# An antibody against a Moraxella BolA family protein

Our target is a BolA family transcriptional regulator from Moraxella, possibly one domain of it: MNSDDLIALLRPHFVDAHIEAVNQGNKFELLIVDNAFEGKRLVARQQMIFALVNEHIQSGAMHALTIHALTPAEYDARKSN

Our starting binder is an antibody Fv: VH: QVQLVQSGAEVKKPGSSVKVSCKASGGSFSKYAYSWVRQAPGQGLEWMGWILPLIDDTNYAQKFQGRVIITADESSNTAYMELNSLKSEDTAVYYCAKPPPGSNVVSDPILLFLLAIWGQGTMVTVSS VL: DIVLTQTPLSLPVSLGDQASISCRSSQSLLLSFLGNSLHWYLQKPGQSPKLLIYKASNRASGVPDRFSGSGSGTDFTLKISRVEAEDLGVYFCSQVNTDDIITFGAGTKLELK

A model of the two together, with the target as the first chain:
Amino acid sequence: MNSDDLIALLRPHFVDAHIEAVNQGNKFELLIVDNAFEGKRLVARQQMIFALVNEHIQSGAMHALTIHALTPAEYDARKSN
Amino acid sequence: QVQLVQSGAEVKKPGSSVKVSCKASGGSFSKYAYSWVRQAPGQGLEWMGWILPLIDDTNYAQKFQGRVIITADESSNTAYMELNSLKSEDTAVYYCAKPPPGSNVVSDPILLFLLAIWGQGTMVTVSS
Amino acid sequence: DIVLTQTPLSLPVSLGDQASISCRSSQSLLLSFLGNSLHWYLQKPGQSPKLLIYKASNRASGVPDRFSGSGSGTDFTLKISRVEAEDLGVYFCSQVNTDDIITFGAGTKLELK
Repeated sequence: MNSDDLIALLRPHFVDAHIEAVNQGNKFELLIVDNAFEGKRLVARQQMIFALVNEHIQSGAMHALTIHALTPAEYDARKSN
Repeated sequence: QVQLVQSGAEVKKPGSSVKVSCKASGGSFSKYAYSWVRQAPGQGLEWMGWILPLIDDTNYAQKFQGRVIITADESSNTAYMELNSLKSEDTAVYYCAKPPPGSNVVSDPILLFLLAIWGQGTMVTVSS
Repeated sequence: DIVLTQTPLSLPVSLGDQASISCRSSQSLLLSFLGNSLHWYLQKPGQSPKLLIYKASNRASGVPDRFSGSGSGTDFTLKISRVEAEDLGVYFCSQVNTDDIITFGAGTKLELK
């Protein structure tokens, strides 16, 4: 499983999201920007993503996943890191 | 090795405010949630709130809502906790705490707020 | 808010004893897809708290293997197989919920008889 596979897995559930992903082996980093995160706290946002990828974590295809789940407003407010 | 170094002890009068600083060493300051926890003499731990500088998001315990302001300065890698309208019952040691190194690389939502690294504490005494 | 009830509040021991501390939650701490959001801290006299156990059963870095955590959902236990002098202090359980709110138990003081 690579970062493109992760994006393809997420896209049906976040149709209009801005999604960026990178991986080194089975360790992934995800940026996902979507209005679906509006009104949700951080643990709840992470839980939404884990619900979609839990199968791949359990199988070992994904050992680690760092998630940056933002609203568009939050993304626009922050500078490059 | 990540360390949190807090500002020195303070003595305050009732009705005033205090602002405690917490300087983080190490990289990726903005990507960690920094919590503030206080402990009155002989009492337990009381979480006050956190800030995630990356998105300038905060969350406060209901007890402190309206009296506490948690901020961060990314240029100095420093988190701040300001407590207003001080009372004698606010006399406590105030701690900052953060998640372990690598929590922004290996995401586990439970670990985003894990209090793995603690500052040395700042004694704030409120007396007339 | 989620309430954590620790028992006992005071636990007198002799060095070398086994110790057992309970933490009970008012709501399940087993978060779907994430695991148990229950952690244990030790505060030695005059020191900042230190993380011992995270997610119910995982020892933090540098924590001796005489410390073990168990339980799931609402009932959790911290065990010390052989108490040493450096283990004396106050033990707190803690949780984070899906509203990103942290709460602590009242603490259990581990002290010499």

Numbering runs sequentially along each chain. H: marks the heavy chain, L: the light chain, and residues without a prefix belong to the target.

The site centres on a helix that begins just after Arg41. At the outset, CDR-L3 and CDR-H2 meet its beginning, CDR-H3 lies along it, and CDR-L1 reaches Gln47 and Phe50. CDR-H2 also extends to Leu70 and Arg78.

Every structure and outcome here is computed, with effects judged by comparing predicted interfaces rather than by experiment. Each step starts from the best design so far, which we call the working design.

## Around Arg41 and the helix

We begin with the mutant carrying H:Ile55→Val, H:Phe113→Trp and L:Leu34→Arg, and predicted binding is diminished. The original residues make hydrophobic contacts with Leu70, with Leu42 and Val43, and with Gln47 and Phe50, respectively. The mutant has no reliable pose, so we cannot tell whether size or charge is responsible.

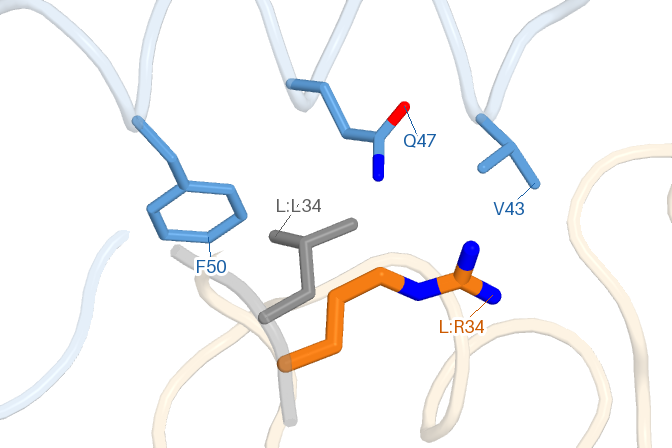
L:Leu34→Arg near Val43, Gln47 and Phe50, with the old side chain gray, the new one orange and the target's residues blue. Only one of the repeated predictions is pictured each time, with dashes for its possible hydrogen bonds; the text follows the consensus of the predictions, so the two can differ.

Relative to the working design, L:Asp99→Trp with L:Asp100→Glu is predicted to bind worse. L:Asp99 only grazes Arg41, but L:Asp100 hydrogen-bonds to the backbone of Leu42 and Val43. A short carboxylate suits the exposed amides at the start of a helix. Glutamate may overreach, or tryptophan may intrude; without a trustworthy pose, both remain possible.

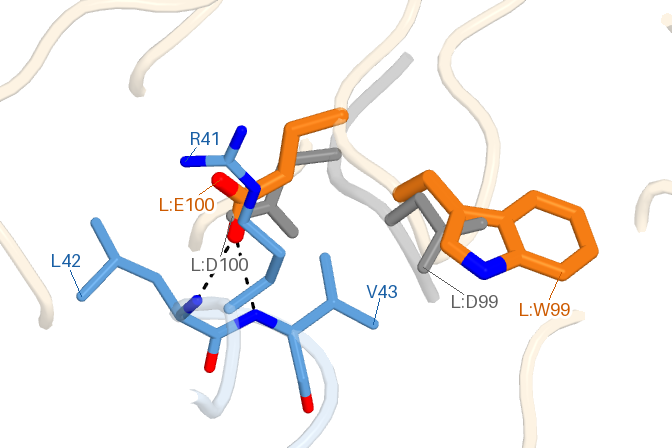
L:Asp100→Glu and L:Asp99→Trp beside Arg41, Leu42 and Val43.

With H:Asn59→Gln and L:Asp99→Asn, affinity for the target is expected to increase. Position H:59 gives up its hydrogen bond to Arg41, while L:99 stays peripheral, so the local contacts do not explain the gain. The pose shifts, however: framework residue H:Glu74 forms a salt bridge with Arg78, and L:Leu34 takes up Gln46 as H:Pro109 releases it. We carry both mutations forward.

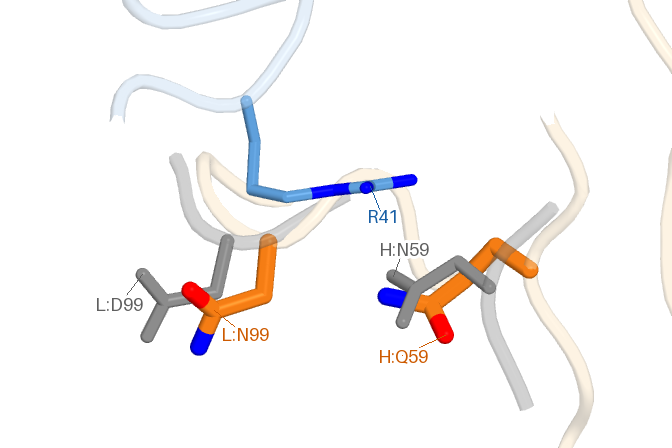
H:Asn59→Gln and L:Asp99→Asn around Arg41.

## The heavy chain across helix and sheet

The variant with H:Ile55→Leu and H:Leu112→Asn is predicted to be affinity-lowering. Leucine at H:55 keeps Leu70 but loses Glu74, and the polar asparagine at H:112 leaves Leu42, only brushing Gln46. H:Ser107 gains some packing, but H:Lys31 loses its salt bridge to Glu29 and its contact with His68, and the Arg78 bridge breaks. Either mutation could be responsible.

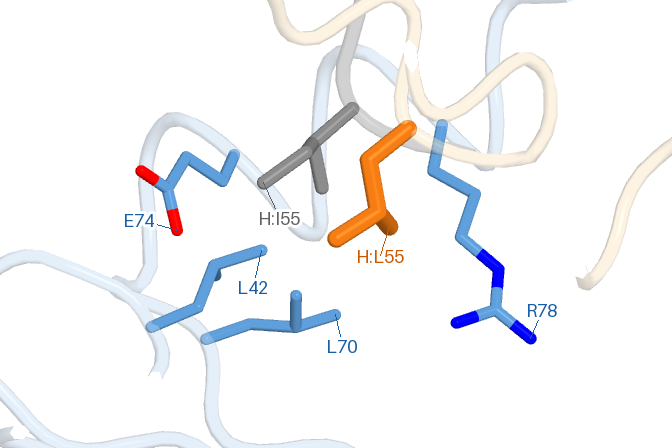
H:Ile55→Leu among Leu42, Leu70, Glu74 and Arg78.

Against the target, the variant with H:Val106→Thr, H:Phe113→Tyr and L:Thr98→Ile is expected to perform on par with the working design. The isoleucine turns glancing contacts into packing on Val43, Ala44 and Gln47. Meanwhile the threonine leaves His63, and the tyrosine keeps Val43 but loses Leu42. Gains and losses may cancel, and we keep the working design.

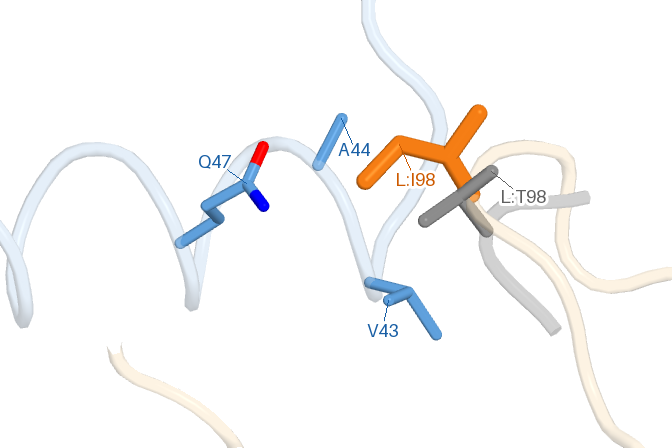
L:Thr98→Ile beside Val43, Ala44 and Gln47.

Following H:Leu112→Lys, the modelled complex is less stable. This single mutation replaces hydrophobic packing on Leu42 with a charged side chain that scarcely reaches Gln46. Contacts with His68 and Glu74 disappear elsewhere too, suggesting that the leucine helps seat the wider interface.

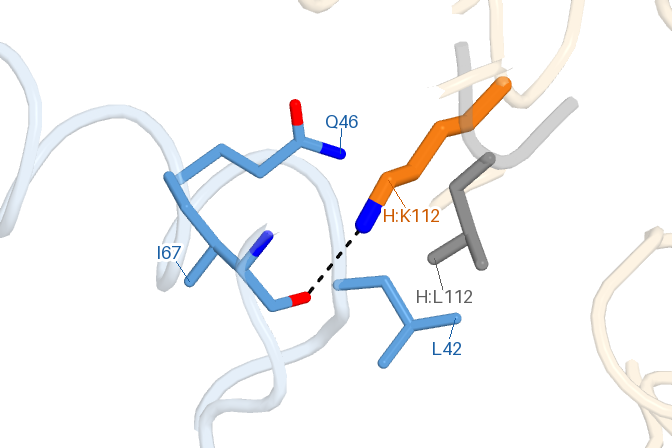
H:Leu112→Lys near Leu42, Gln46 and Ile67.

Next comes the mutant H:Leu112→Arg, and computed binding is diminished. Arginine also loses Leu42, merely skimming Gln46 and Ile67, and H:Lys31 lets go of Glu29 and His68. Asparagine, lysine and arginine all abandon the same packing, so this position appears to prefer a nonpolar side chain.

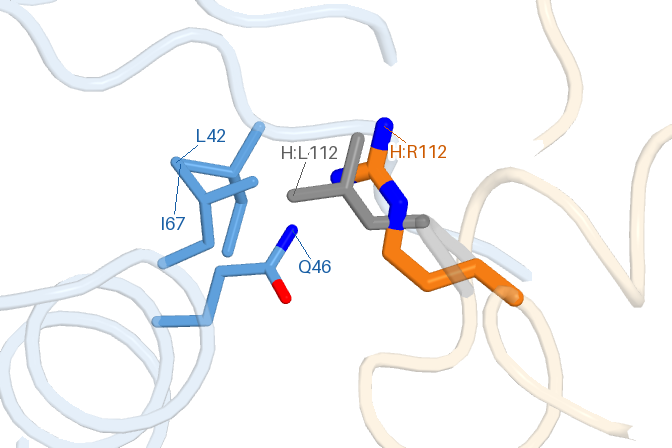
H:Leu112→Arg near Leu42, Gln46 and Ile67.

## The surface around Phe50

Relative to the working design, H:Pro109→Leu with L:Phe33→Gly is predicted to bind better. Both positions actually loosen their contact with Phe50, and the glycine also gives up packing on Ala51. The gains lie far away: H:Leu54 makes a backbone hydrogen bond with Lys79, and H:Glu74 switches its salt bridge from Arg78 to Lys79. Removing the ring may let the antibody settle differently, although neither mutation is tested alone. Both join the working design.

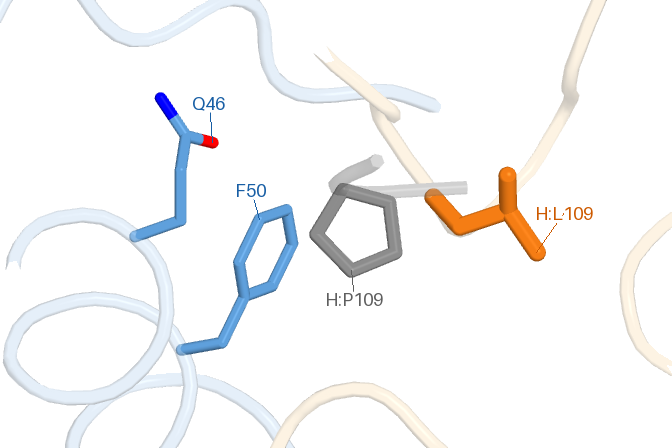
H:Pro109→Leu beside Gln46 and Phe50.

With H:Asp108→Phe, we expect affinity to increase. The aspartate hardly touches Phe50, whereas phenylalanine packs against both Phe50 and Leu65. An aromatic ring can cover this hydrophobic patch without the cost of stripping water from a charge, which plausibly explains the gain. Here the credit belongs to one mutation, and we keep it.

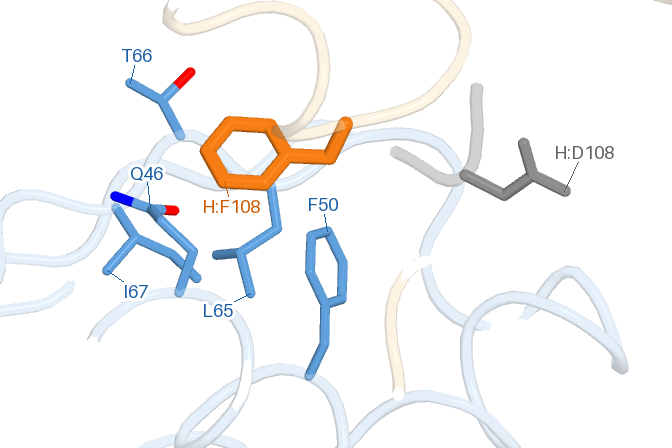
H:Asp108→Phe among Gln46, Phe50, Leu65, Thr66 and Ile67, with the old binder laid onto the new pose.

The variant with H:Ser30→Gln, H:Val105→Thr and L:Leu34→Val is computed to be affinity-lowering. H:Ser30 hydrogen-bonds to the backbone of Asn81, and glutamine does not. Threonine loses the faint contacts with Lys27 and Ala64. At L:34, the shorter valine retains Gln47 but no longer packs on Gln46 or Phe50. Leucine's reach may matter, though all three positions lose something.

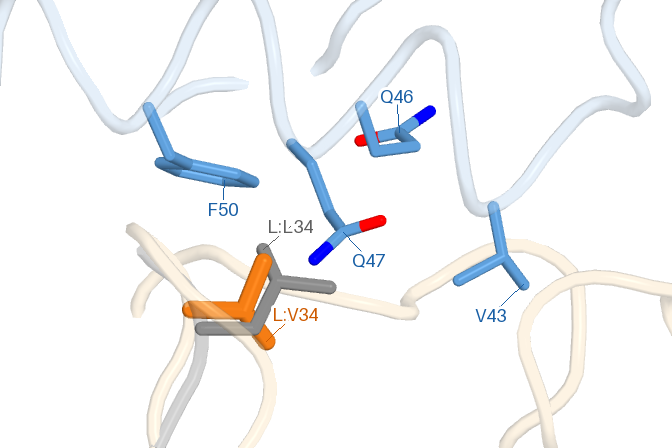
L:Leu34→Val near Val43, Gln46, Gln47 and Phe50.

The variant with H:Phe108→Asp and H:Leu109→Val is predicted to perform far worse than the working design. Restoring aspartate removes the packing on Phe50 and Leu65. The pose shifts, valine moves over to Leu42, Val43 and Gln46, and H:Lys31 loses Glu29 and His68. Given the previous result at H:108, the missing ring is the likelier cause.

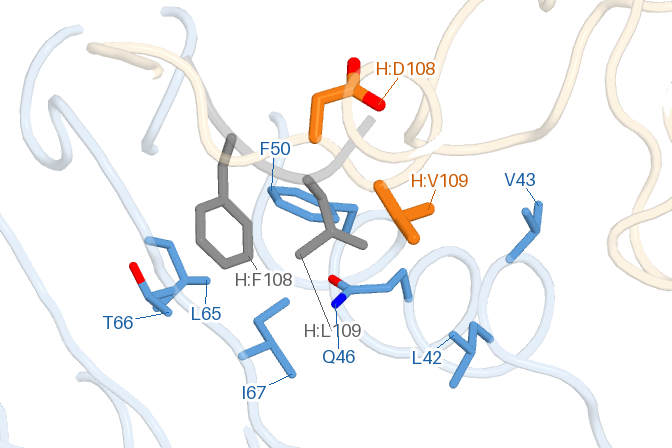
H:Phe108→Asp and H:Leu109→Val near Leu42, Val43, Gln46, Phe50 and Leu65.

## CDR-L3 and the start of the helix

Following H:Ser103→Gly and L:Thr98→Val, the complex is predicted to be about equally stable. Position H:103 bonds to Lys27 through its backbone, which glycine can do just as well. Valine resembles threonine in shape and keeps the same light contacts with Arg41, Val43, Ala44 and Gln47. Neither hydroxyl seems essential, and the working design stays.

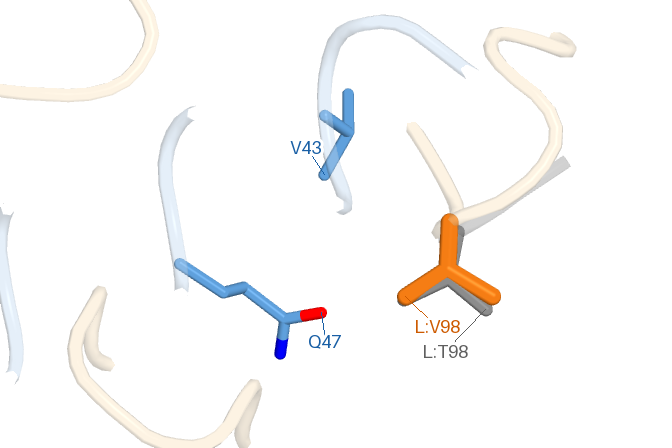
L:Thr98→Val beside Val43 and Gln47.

For the mutant with L:Val96→Phe and L:Asp100→Leu, predicted binding is greatly diminished. L:Val96 only brushes Val43, but L:Asp100 by now makes a salt bridge to Arg41 as well as its backbone hydrogen bonds. A leucine side chain can provide neither. No dependable pose emerges, and crowding by the phenylalanine may contribute.

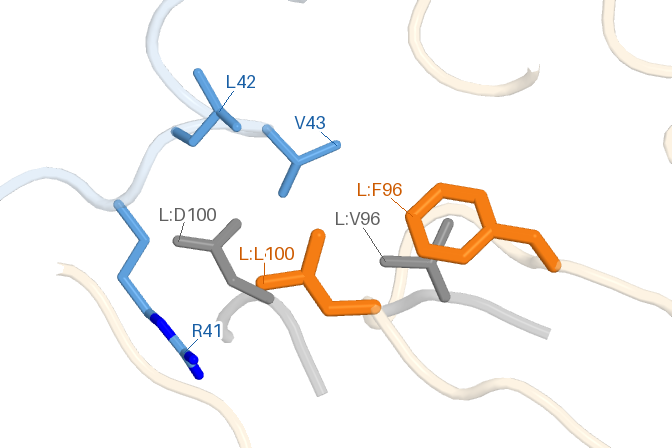
L:Asp100→Leu and L:Val96→Phe near Arg41, Leu42 and Val43.

Relative to the working design, L:Leu34→Asp with L:Asp100→Ser is expected to bind far worse. The first puts a charge where leucine packed on Gln46, Gln47 and Phe50; the second removes the charge facing Arg41. Again the pose is unresolved. Glutamate, leucine and serine at L:100 all accompany this result, which suggests that aspartate's length and charge both matter, although each comes with a second mutation.

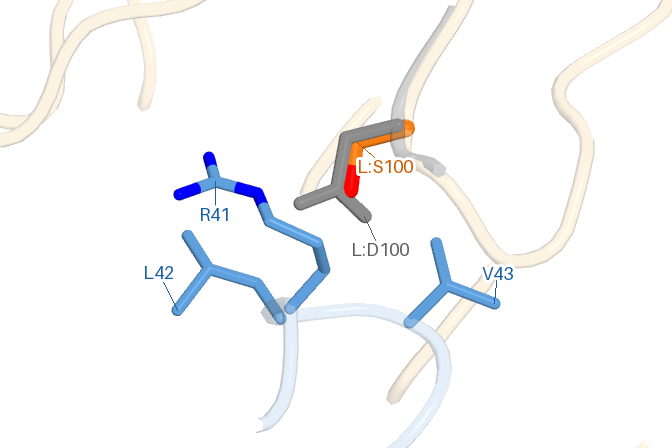
L:Asp100→Ser near Arg41, Leu42 and Val43, with the variant laid onto the earlier design's pose.

## Along CDR-H3

With H:Leu109→Tyr and H:Phe113→Leu, computed affinity stays about where it is. Tyrosine only skims Gln46 and Phe50, and the smaller leucine at H:113 loses Leu42 and barely reaches Val43. New backbone hydrogen bonds, from H:Thr58 to Arg41 and from L:Gly33 to Asn54, may compensate. We adopt neither mutation.

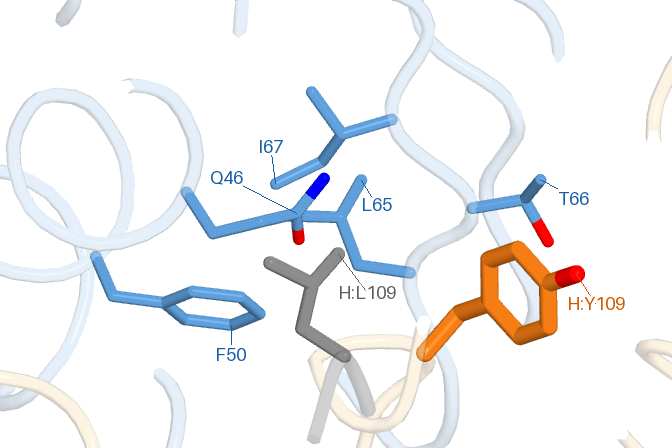
H:Leu109→Tyr near Gln46, Phe50 and Leu65.

The variant H:Leu109→Val is predicted to be affinity-preserving. Valine keeps Phe50 and adds Gln46, while H:Leu52 loses Leu42. The working design stands, but we learn something: since valine alone is tolerated, the large drop when it accompanied H:Phe108→Asp points to the aspartate.

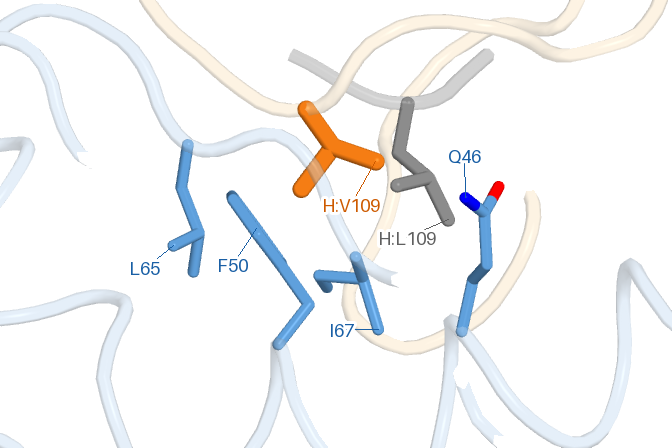
H:Leu109→Val beside Gln46, Phe50, Leu65 and Ile67.

Against the target, the variant with H:Leu109→Pro, H:Ile110→Leu and H:Leu115→Pro is expected to outperform the working design. Proline at H:109 holds Phe50, leucine at H:110 makes a new contact with Val43, and H:115 stays off the target. H:Ser107 now hydrogen-bonds to the backbone of His63. H:Asp57 picks up Leu42 as H:Trp50 and H:Leu112 leave it, and H:Phe108 comes off Phe50. The prolines may stiffen the loop in a useful shape, but we cannot divide the credit. All three go forward.

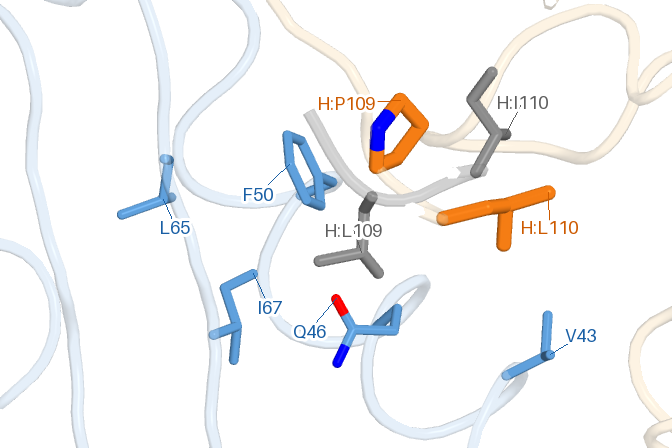
H:Leu109→Pro and H:Ile110→Leu near Val43, Gln46, Phe50 and Leu65.

Following H:Leu111→Ser and L:Asn97→Ile, the modelled complex is much less stable. Leucine packs on Thr66, whereas the small, polar serine makes no lasting contact. H:Ser107 loses a hydrogen bond to His63, and H:Asp57 leaves Leu42. Position L:97 grazes Val43 either way, so the lost leucine is the more visible explanation, though not a proven one.

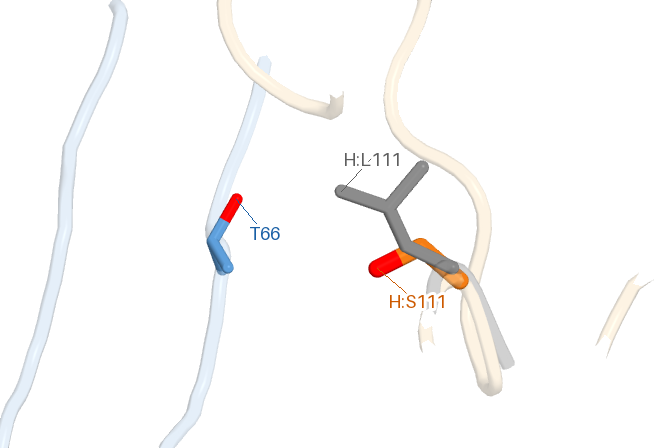
H:Leu111→Ser beside Thr66.

## What this target asks of a binder

The best design overall comes from the step that combines H:Leu109→Pro, H:Ile110→Leu and H:Leu115→Pro. It has a confidently modelled interface and is predicted to bind far better than the start. With H:109 back to its original proline, the net mutations are H:Asn59→Gln, H:Asp108→Phe, H:Ile110→Leu, H:Leu115→Pro, L:Phe33→Gly and L:Asp99→Asn.

Its sequence is: VH: QVQLVQSGAEVKKPGSSVKVSCKASGGSFSKYAYSWVRQAPGQGLEWMGWILPLIDDTQYAQKFQGRVIITADESSNTAYMELNSLKSEDTAVYYCAKPPPGSNVVSFPLLLFLPAIWGQGTMVTVSS VL: DIVLTQTPLSLPVSLGDQASISCRSSQSLLLSGLGNSLHWYLQKPGQSPKLLIYKASNRASGVPDRFSGSGSGTDFTLKISRVEAEDLGVYFCSQVNTNDIITFGAGTKLELK

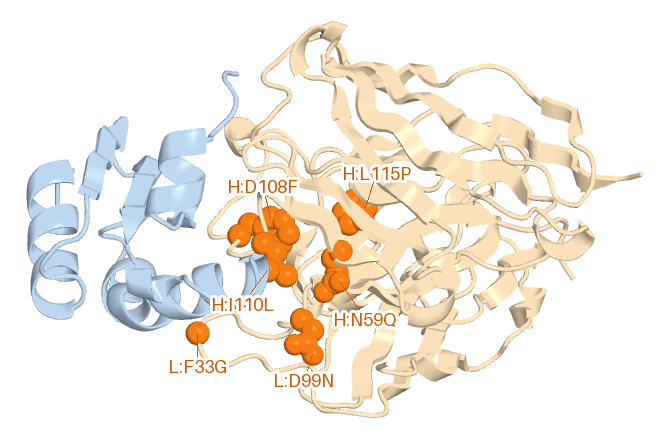
The whole final complex, with the target pale blue, the binder pale orange and side chains that differ from the start as orange spheres.

The predictions favor an acidic anchor at the start of the helix. L:Asp100 pairs with Arg41 and bonds to the backbone of Leu42 and Val43, while H:Asp57 gives Arg41 a second salt bridge.

Beyond that anchor, they favor hydrophobic coverage. H:Leu110 and H:Phe113 cover Val43, L:Leu34 and H:Pro109 meet Phe50, and H:Leu111 and H:Leu112 lie on the strand at Thr66. Phenylalanine is preferred to aspartate at H:108, although its contact with Phe50 does not persist in the final pose. Backbone hydrogen bonds to Gln47, His63 and Lys79 secure the edges.

There appears to be latitude at H:103, H:109 and L:98. The predictions argue most directly against positive charge at H:112 and aspartate at H:108. With less certainty, because those mutations came in combinations, they argue against replacing L:Asp100, shortening or charging L:Leu34, or putting a small polar residue at H:111.